Client: A tyrosine sits between two aspartates at this site on my target, a two-component system response regulator from Gammaproteobacteria.

The target sequence is: MNEKLFIFTIGSIMVADNKINPPLKSILLIEDNEDDILLTKLALSEITTPPHLLAIKNGKEGLDYLLGENNTQPALTLIDLKLPIIDGISVIEMIAANERLRSMPLVVLTTSLEPSDIKRCYNANINSYLRKPVDYDEFKELISKTVEYWLTLNIPASHH

The starting minibinder is: MSDVKYSPGMSKEEQEAIEEDYEIVIEILELVSDEGISFKEFYKIYKRNPMVRQFLKKVKKRQ

Backbone model:
């Protein structure tokens, strides 16, 4: 008798008693590839308690969102290096230069294994560098593990 | 509800394949109340992306 949908609405704003319904955690995805955005949404929908996903298609808009004082800092930012207008490494370096954003979990999710890309990202204090798989089961598992670690196991700097 | 338009000269088997593809995609989109992608964009990605097709095959088997 279970007619539950596997895919739930991602990104609900809960106006509720904090003791009963804690706020949903959010992930910012900075990614211009429509296929990868959809695949990320599909992978997240398979998680028992999926986080809210905000997808932004270019680095400038992503950075503007993060720099906006009225915007809630995401629990995790996933960023692709291959972005139009401002490339992902440049966005990462701009984030590293901002004192407020330095403690935000920042994870690269990209196809690149170029050593210079990896080195430059870690020099800008990213938290992890992940290669996009080409198989959906592997991609889902990668997203699931990343979400579990950063949203449930990791203790954020904003912890009280 | 949705109007499916077929190209002139399209075979019956091709028309049925398109209708079956749309039914699967529409069913999944109806299950996802996400405002981030349209039916047209989902179907376009479905046609070009084997990972999206892999996902939909798993959902279809559960039915």

How do they meet?

Consultant: All structures and binding effects here are computed, not measured. That tyrosine, Tyr136, touches Met51, Gln54 and Phe55 in binder helix 3. Binder helix 2 rests against target Leu38, and binder Arg48, Lys58 and Arg62 pair with acidic residues around the site. Each variant is compared with the best design so far, the parent sequence.

Client: What do the substitutions Phe42Leu and Ile45Phe do in binder helix 2?

Consultant: Predicted binding is far weaker. Both original residues touch target Leu38, and Ile45 also reaches target Glu34 and Asp35. The variant has no reliable pose, so a poorer fit around Leu38 is only an inference.

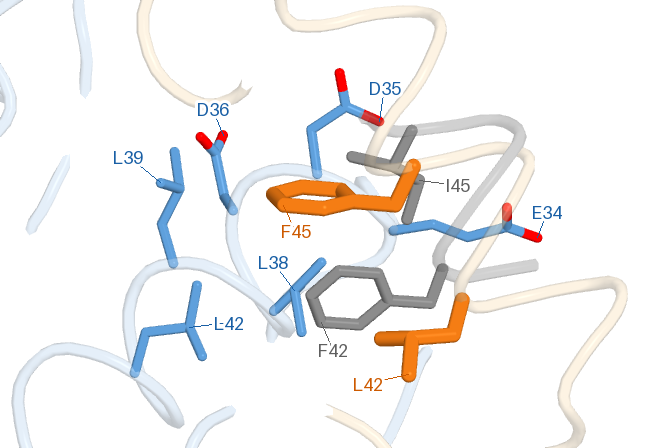
Ile45Phe and Phe42Leu are overlaid on the parent pose near target Asp35 and Leu38, with old side chains gray, new ones orange and target residues blue. Each close-up shows one of several predicted models, with close polar atoms joined by dashes; some don't hold up in repeat predictions, and the text doesn't count them.

Client: How about Val32Leu, Phe42Trp and Lys58Tyr?

Consultant: That variant ranks far worse and cannot be placed confidently. Binder Val32 has no steady contact to lose, but tryptophan may crowd target Leu38, and tyrosine lacks the charge for the salt bridge to target Asp137.

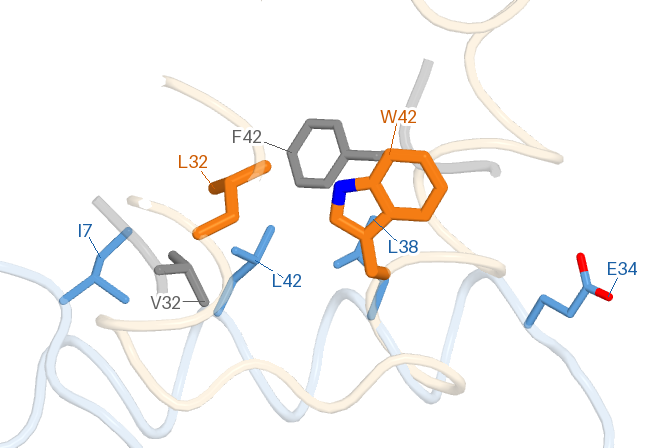
Phe42Trp and Val32Leu are overlaid on the parent pose with target Glu34, Leu38 and Leu42.

Client: And Ile45Arg with Asn49His?

Consultant: The predicted effect is strongly negative, with no dependable pose. Arginine puts charge where isoleucine covers target Leu38, while histidine replaces a loop asparagine that hydrogen-bonds to target Asp35. Either could be responsible.

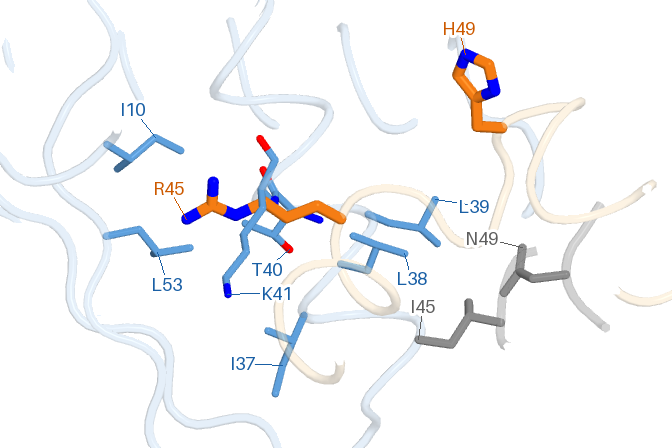
Ile45Arg and Asn49His are overlaid on the parent pose near target Leu38 and Leu39.

Client: What happens with Asp21Phe, Glu23Asp and Met51Glu?

Consultant: It underperforms badly in silico, and its placement is uncertain. The two helix 1 positions have no steady target contact in the parent sequence. Binder Met51, however, lies among target Leu39, Val134, Tyr136 and Phe139, where burying a carboxylate is probably costly.

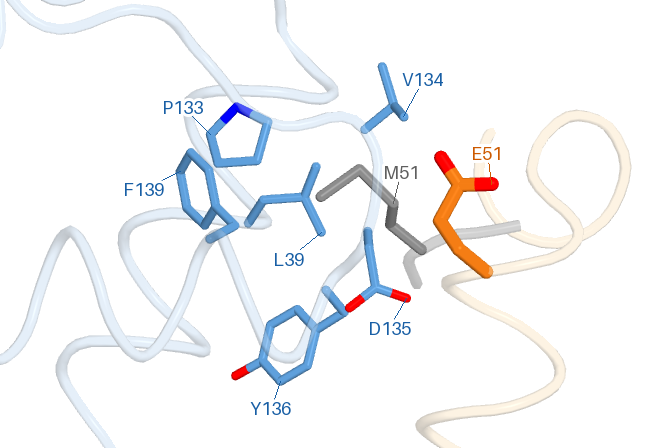
Met51Glu is overlaid on the parent pose among target Leu39, Val134, Tyr136 and Phe139.

Client: What about Val32Thr, Met51Ile and Val59Ile?

Consultant: Predicted binding is stronger, and this becomes the parent sequence. Binder Ile51 keeps target Leu39, Val134 and Tyr136. Where the valines have no steady partners, Thr32 meets target Pro50 and forms a backbone hydrogen bond with Leu53, and binder Ile59 reaches target Glu46. The pose shifts, bringing helix 1 against target Lys41 and Ser45, while binder Phe42 leaves target Leu38. No single substitution can take the credit.

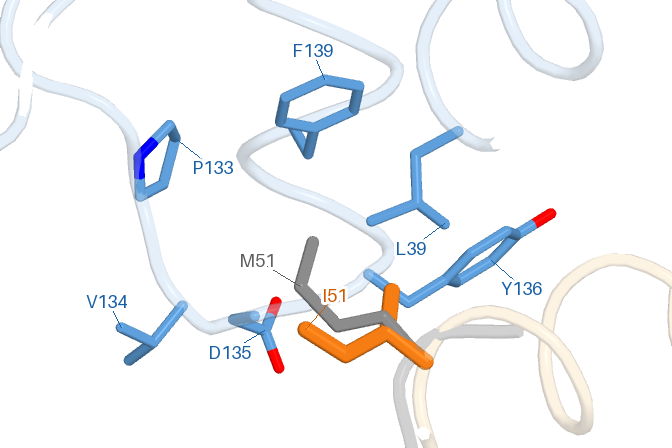
Met51Ile is shown with target Leu39, Val134 and Tyr136.

Client: How do Ile28Ser, Thr32Ile and Asp34His fare?

Consultant: They are computed to be highly unfavorable, leaving no trustworthy pose. Serine may give up packing against target Ser45, and isoleucine may fit less well beside target Pro50. Binder Asp34 only grazes target His52, so its part is unclear.

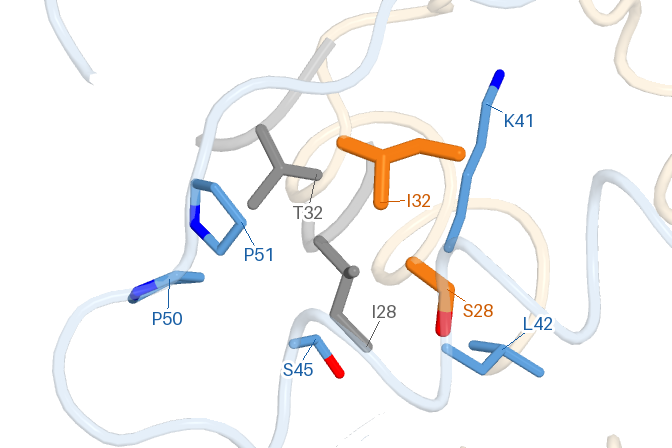
Thr32Ile and Ile28Ser are overlaid on the parent pose near target Ser45 and Pro50.

Client: And Ser33Gly with Phe55Ala?

Consultant: This pair ranks far better and is carried forward. Binder Phe55 touches a broad patch, including target Leu39, Leu42 and Glu46, whereas alanine touches only Tyr136. Gly33 drops the serine's glancing contacts. The pose shifts, and binder Asp34 gains a salt bridge to target Lys41. A smaller side chain may let helix 3 settle better, or glycine may free the loop. Wider contact by one residue need not mean a better overall fit.

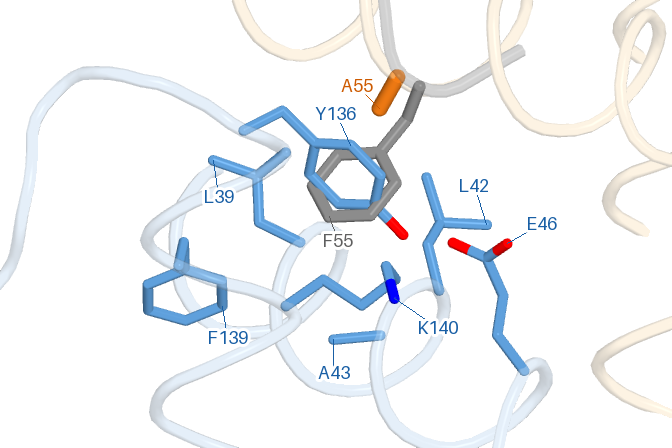
Phe55Ala is shown with target Leu39, Leu42, Glu46 and Tyr136.

Client: What comes of Ile28Ser, Arg48Gly and Arg62Trp?

Consultant: Predicted binding is much weaker. Binder Arg48 forms salt bridges with target Glu34 and Asp35, and Arg62 with target Glu46 and Asp137; neither replacement holds a steady contact. Binder Ser28 only brushes target Leu42 and Ser45, where isoleucine packs. Lost charge pairing is a likely contributor.

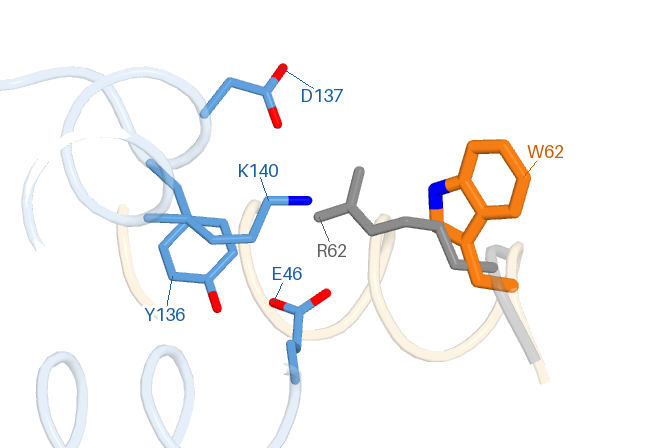
Arg62Trp is shown with target Glu46, Asp137 and Lys140.

Client: What about Ile28Val, Asp34Ser and Lys44Glu?

Consultant: The variant ranks about the same, so the parent sequence stays. Valine keeps target Leu42 and Ser45 and adds Lys41. Serine still touches that lysine but loses the salt bridge, perhaps offset by binder Thr32 regaining its backbone bond to target Leu53. Binder position 44 has no steady contact either way.

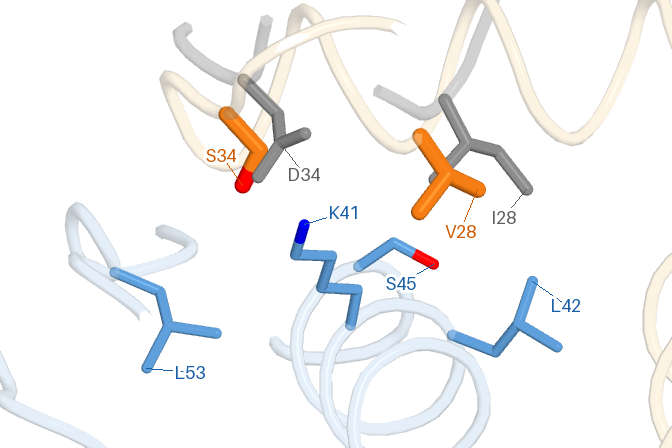
Ile28Val and Asp34Ser are shown with target Lys41, Leu42 and Ser45.

Client: How does helix 3 take Ile51Ala, Ala55Phe and Ile59Val?

Consultant: The predicted effect is sharply negative, and no convincing pose emerges. Both isoleucines touch target Tyr136, so trimming them while restoring a bulky ring between them plausibly unseats the helix.

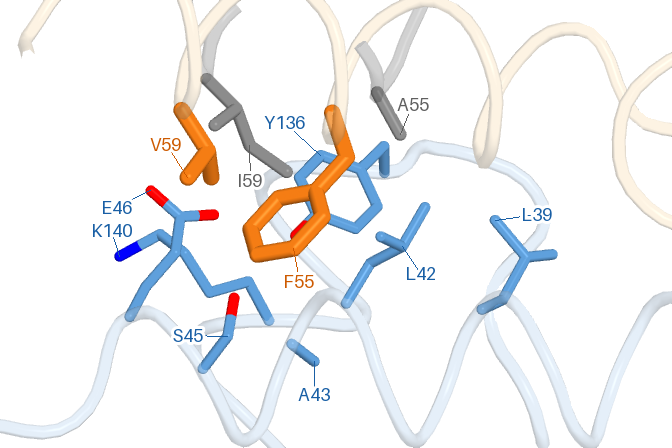
Ala55Phe and Ile59Val are overlaid on the parent pose near target Leu42, Glu46 and Tyr136.

Client: And Leu29Asp with Ala55Met?

Consultant: It ranks far worse. Aspartate trades packing against target Lys41 for a salt bridge, and methionine reaches beyond target Tyr136 to Leu39, Leu42 and Ala43. But the pose shifts, separating binder Arg48 from target Glu34 and binder Ile51 from target Val134. The added bulk may displace its neighbors, though the aspartate could also contribute.

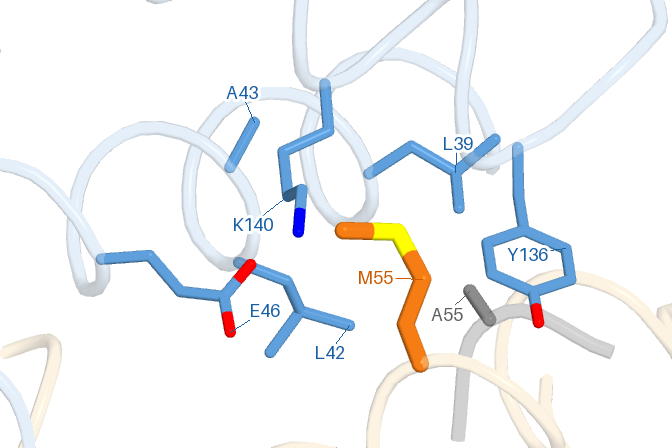
Ala55Met is shown with target Leu39, Leu42, Ala43 and Tyr136.

Client: What do Arg48Lys, Ile51Phe and Arg62Leu give?

Consultant: Far weaker predicted binding, without a reliable pose. Lysine keeps the charge facing target Glu34 and Asp35, but leucine cannot bridge to target Glu46 or Asp137. Phenylalanine may also be too rigid and wide for the space by target Val134.

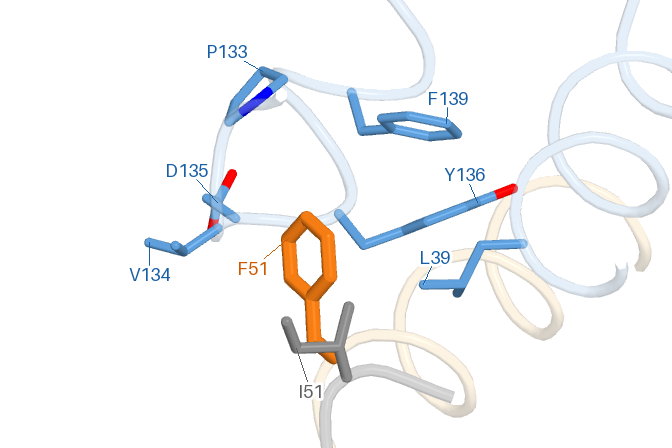
Ile51Phe is overlaid on the parent pose among target Leu39, Val134 and Tyr136.

Client: What if Ile51Ala and Ile59Val come on their own?

Consultant: They underperform heavily in silico. Alanine retains only target Leu39, and valine only target Glu46, so both lose Tyr136. The pair is thus unfavorable even without Ala55Phe, probably because the shorter side chains leave hydrophobic surface uncovered.

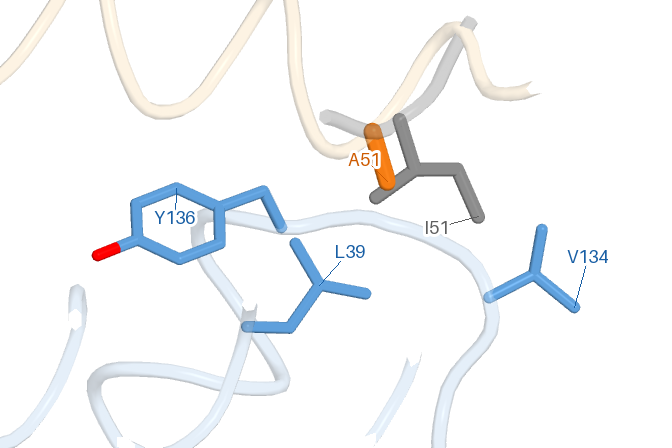
Ile51Ala is shown with target Leu39, Val134 and Tyr136.

Client: How about Leu31Asp and Asp34Tyr?

Consultant: This variant outperforms the parent sequence in silico and replaces it. The loop tyrosine gives up the salt bridge to target Lys41 but lies against Lys41, Leu44, His52 and Leu53, and hydrogen-bonds to the backbone of target Pro51. The backbone of binder Glu35 also bonds to target Lys41. Binder position 31 has no steady contact before or after, so tyrosine is the likelier cause, though it is not isolated.

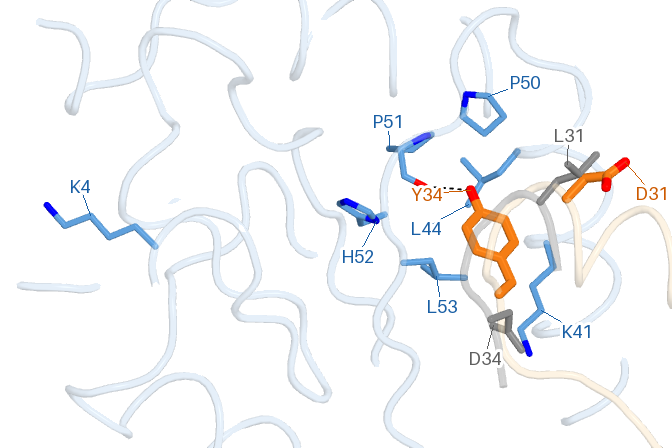
Asp34Tyr and Leu31Asp are shown with target Lys41, Leu44, Pro51, His52 and Leu53.

Client: And Glu35Arg with Ile51Asp?

Consultant: That is computed to be very unfavorable, with no confident placement. Binder Glu35 contacts the target through its backbone, which arginine could in principle preserve. Aspartate puts charge against target Leu39, Val134 and Tyr136, making it the likelier problem, as with Met51Glu.

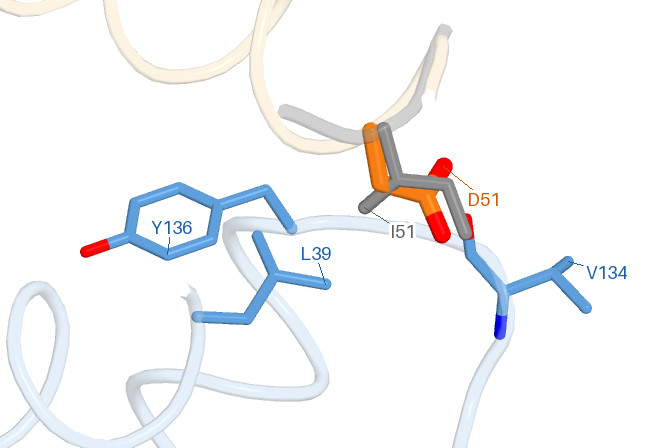
Ile51Asp is overlaid on the parent pose among target Leu39, Val134 and Tyr136.

Client: What happens with Ile45Phe, Ile51Met and Gln54Thr?

Consultant: Predicted binding is weaker. Phenylalanine exchanges target Glu34 for Leu39, and methionine keeps only Leu39. Threonine loses the glutamine's hydrogen bonds to target Asp135 and the Tyr136 backbone, presumably because it is too short.

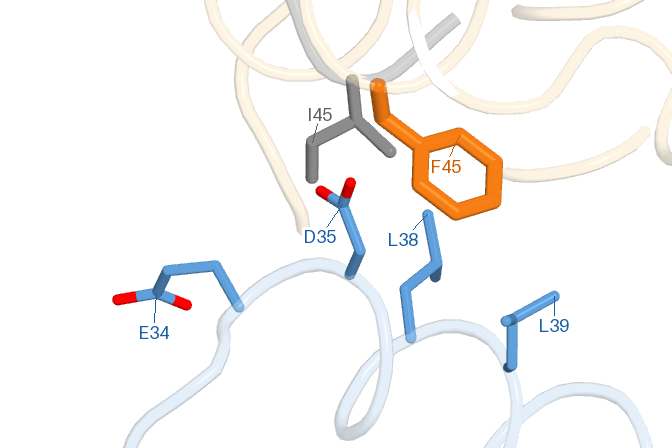
Ile45Phe is shown with target Glu34, Asp35, Leu38 and Leu39.

Client: What about Gln54Val and Arg62Tyr?

Consultant: The variant ranks far worse and lacks a dependable pose. Valine cannot make the glutamine's side-chain hydrogen bonds, and tyrosine cannot form salt bridges with target Glu46 and Asp137, so helix 3 probably loses polar anchoring.

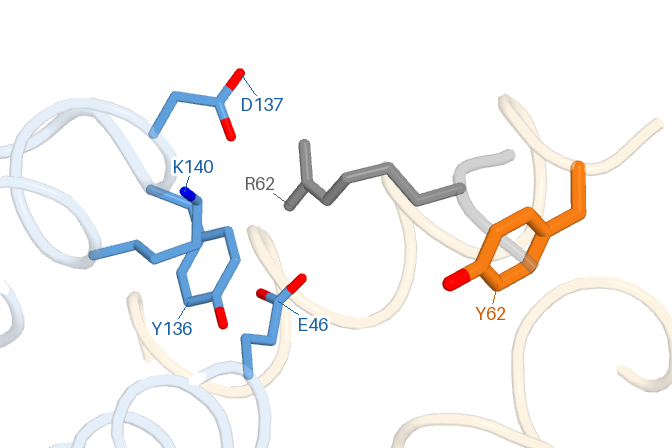
Arg62Tyr is overlaid on the parent pose near target Glu46, Asp137 and Lys140.

Client: And Tyr34Asp, Ile51Met and Ala55Phe?

Consultant: The predicted effect is negative. Aspartate recovers the salt bridge to target Lys41 but loses the tyrosine's broader contacts. Methionine adds target Asp135 and Phe139, and phenylalanine adds target Leu42 and Glu46, while binder Ile59 loses that leucine. These gains apparently fail to cover the losses.

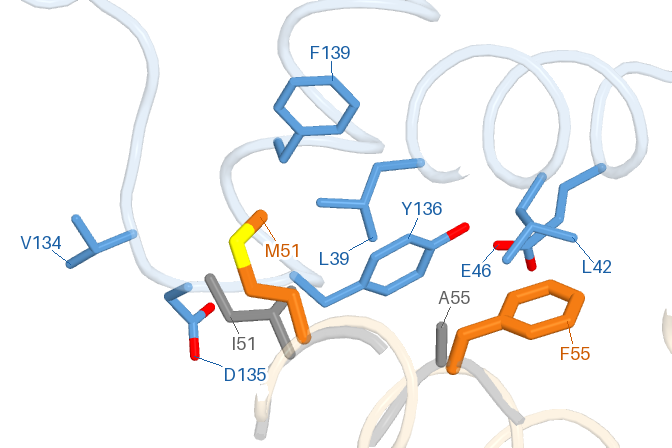
Ile51Met and Ala55Phe are shown near target Leu42, Tyr136 and Phe139, with the parent overlaid on the variant's pose.

Client: Which design is best overall?

Consultant: The one carrying Leu31Asp, Val32Thr, Ser33Gly, Asp34Tyr, Met51Ile, Phe55Ala and Val59Ile. It ranks far better than the start, and its interface is predicted with confidence.

Its sequence is: MSDVKYSPGMSKEEQEAIEEDYEIVIEILEDTGYEGISFKEFYKIYKRNPIVRQALKKIKKRQ

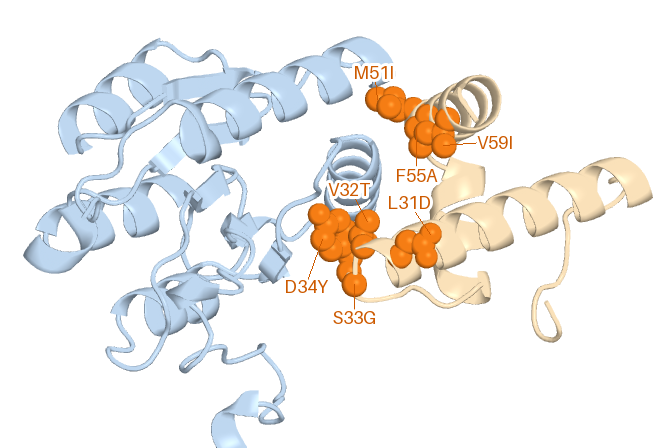
The final complex shows the target in pale blue and the binder in pale orange, with side chains that differ from the start as orange spheres.

Client: So what does this target want from a binder?

Consultant: The predictions favor a fitted hydrophobic center: isoleucines at binder positions 51 and 59, with a small alanine at 55, covering target Leu39, Leu42, Val134 and Tyr136. Binder Ile45 covers target Leu38, and an aliphatic residue at binder position 28 meets target Leu42.

Around that center, they favor positive charges at binder positions 48, 58 and 62 for target Asp35, Asp137 and Glu46, and hydrogen bonds from binder Asn49 and Gln54. Binder Thr32 and Tyr34 extend the interface toward target Pro50 through Leu53.

They disfavor acidic, tiny or aromatic residues at binder position 51, bulk at 55, and removal of the polar anchors. Because every variant combines substitutions, each preference for a single position remains an inference.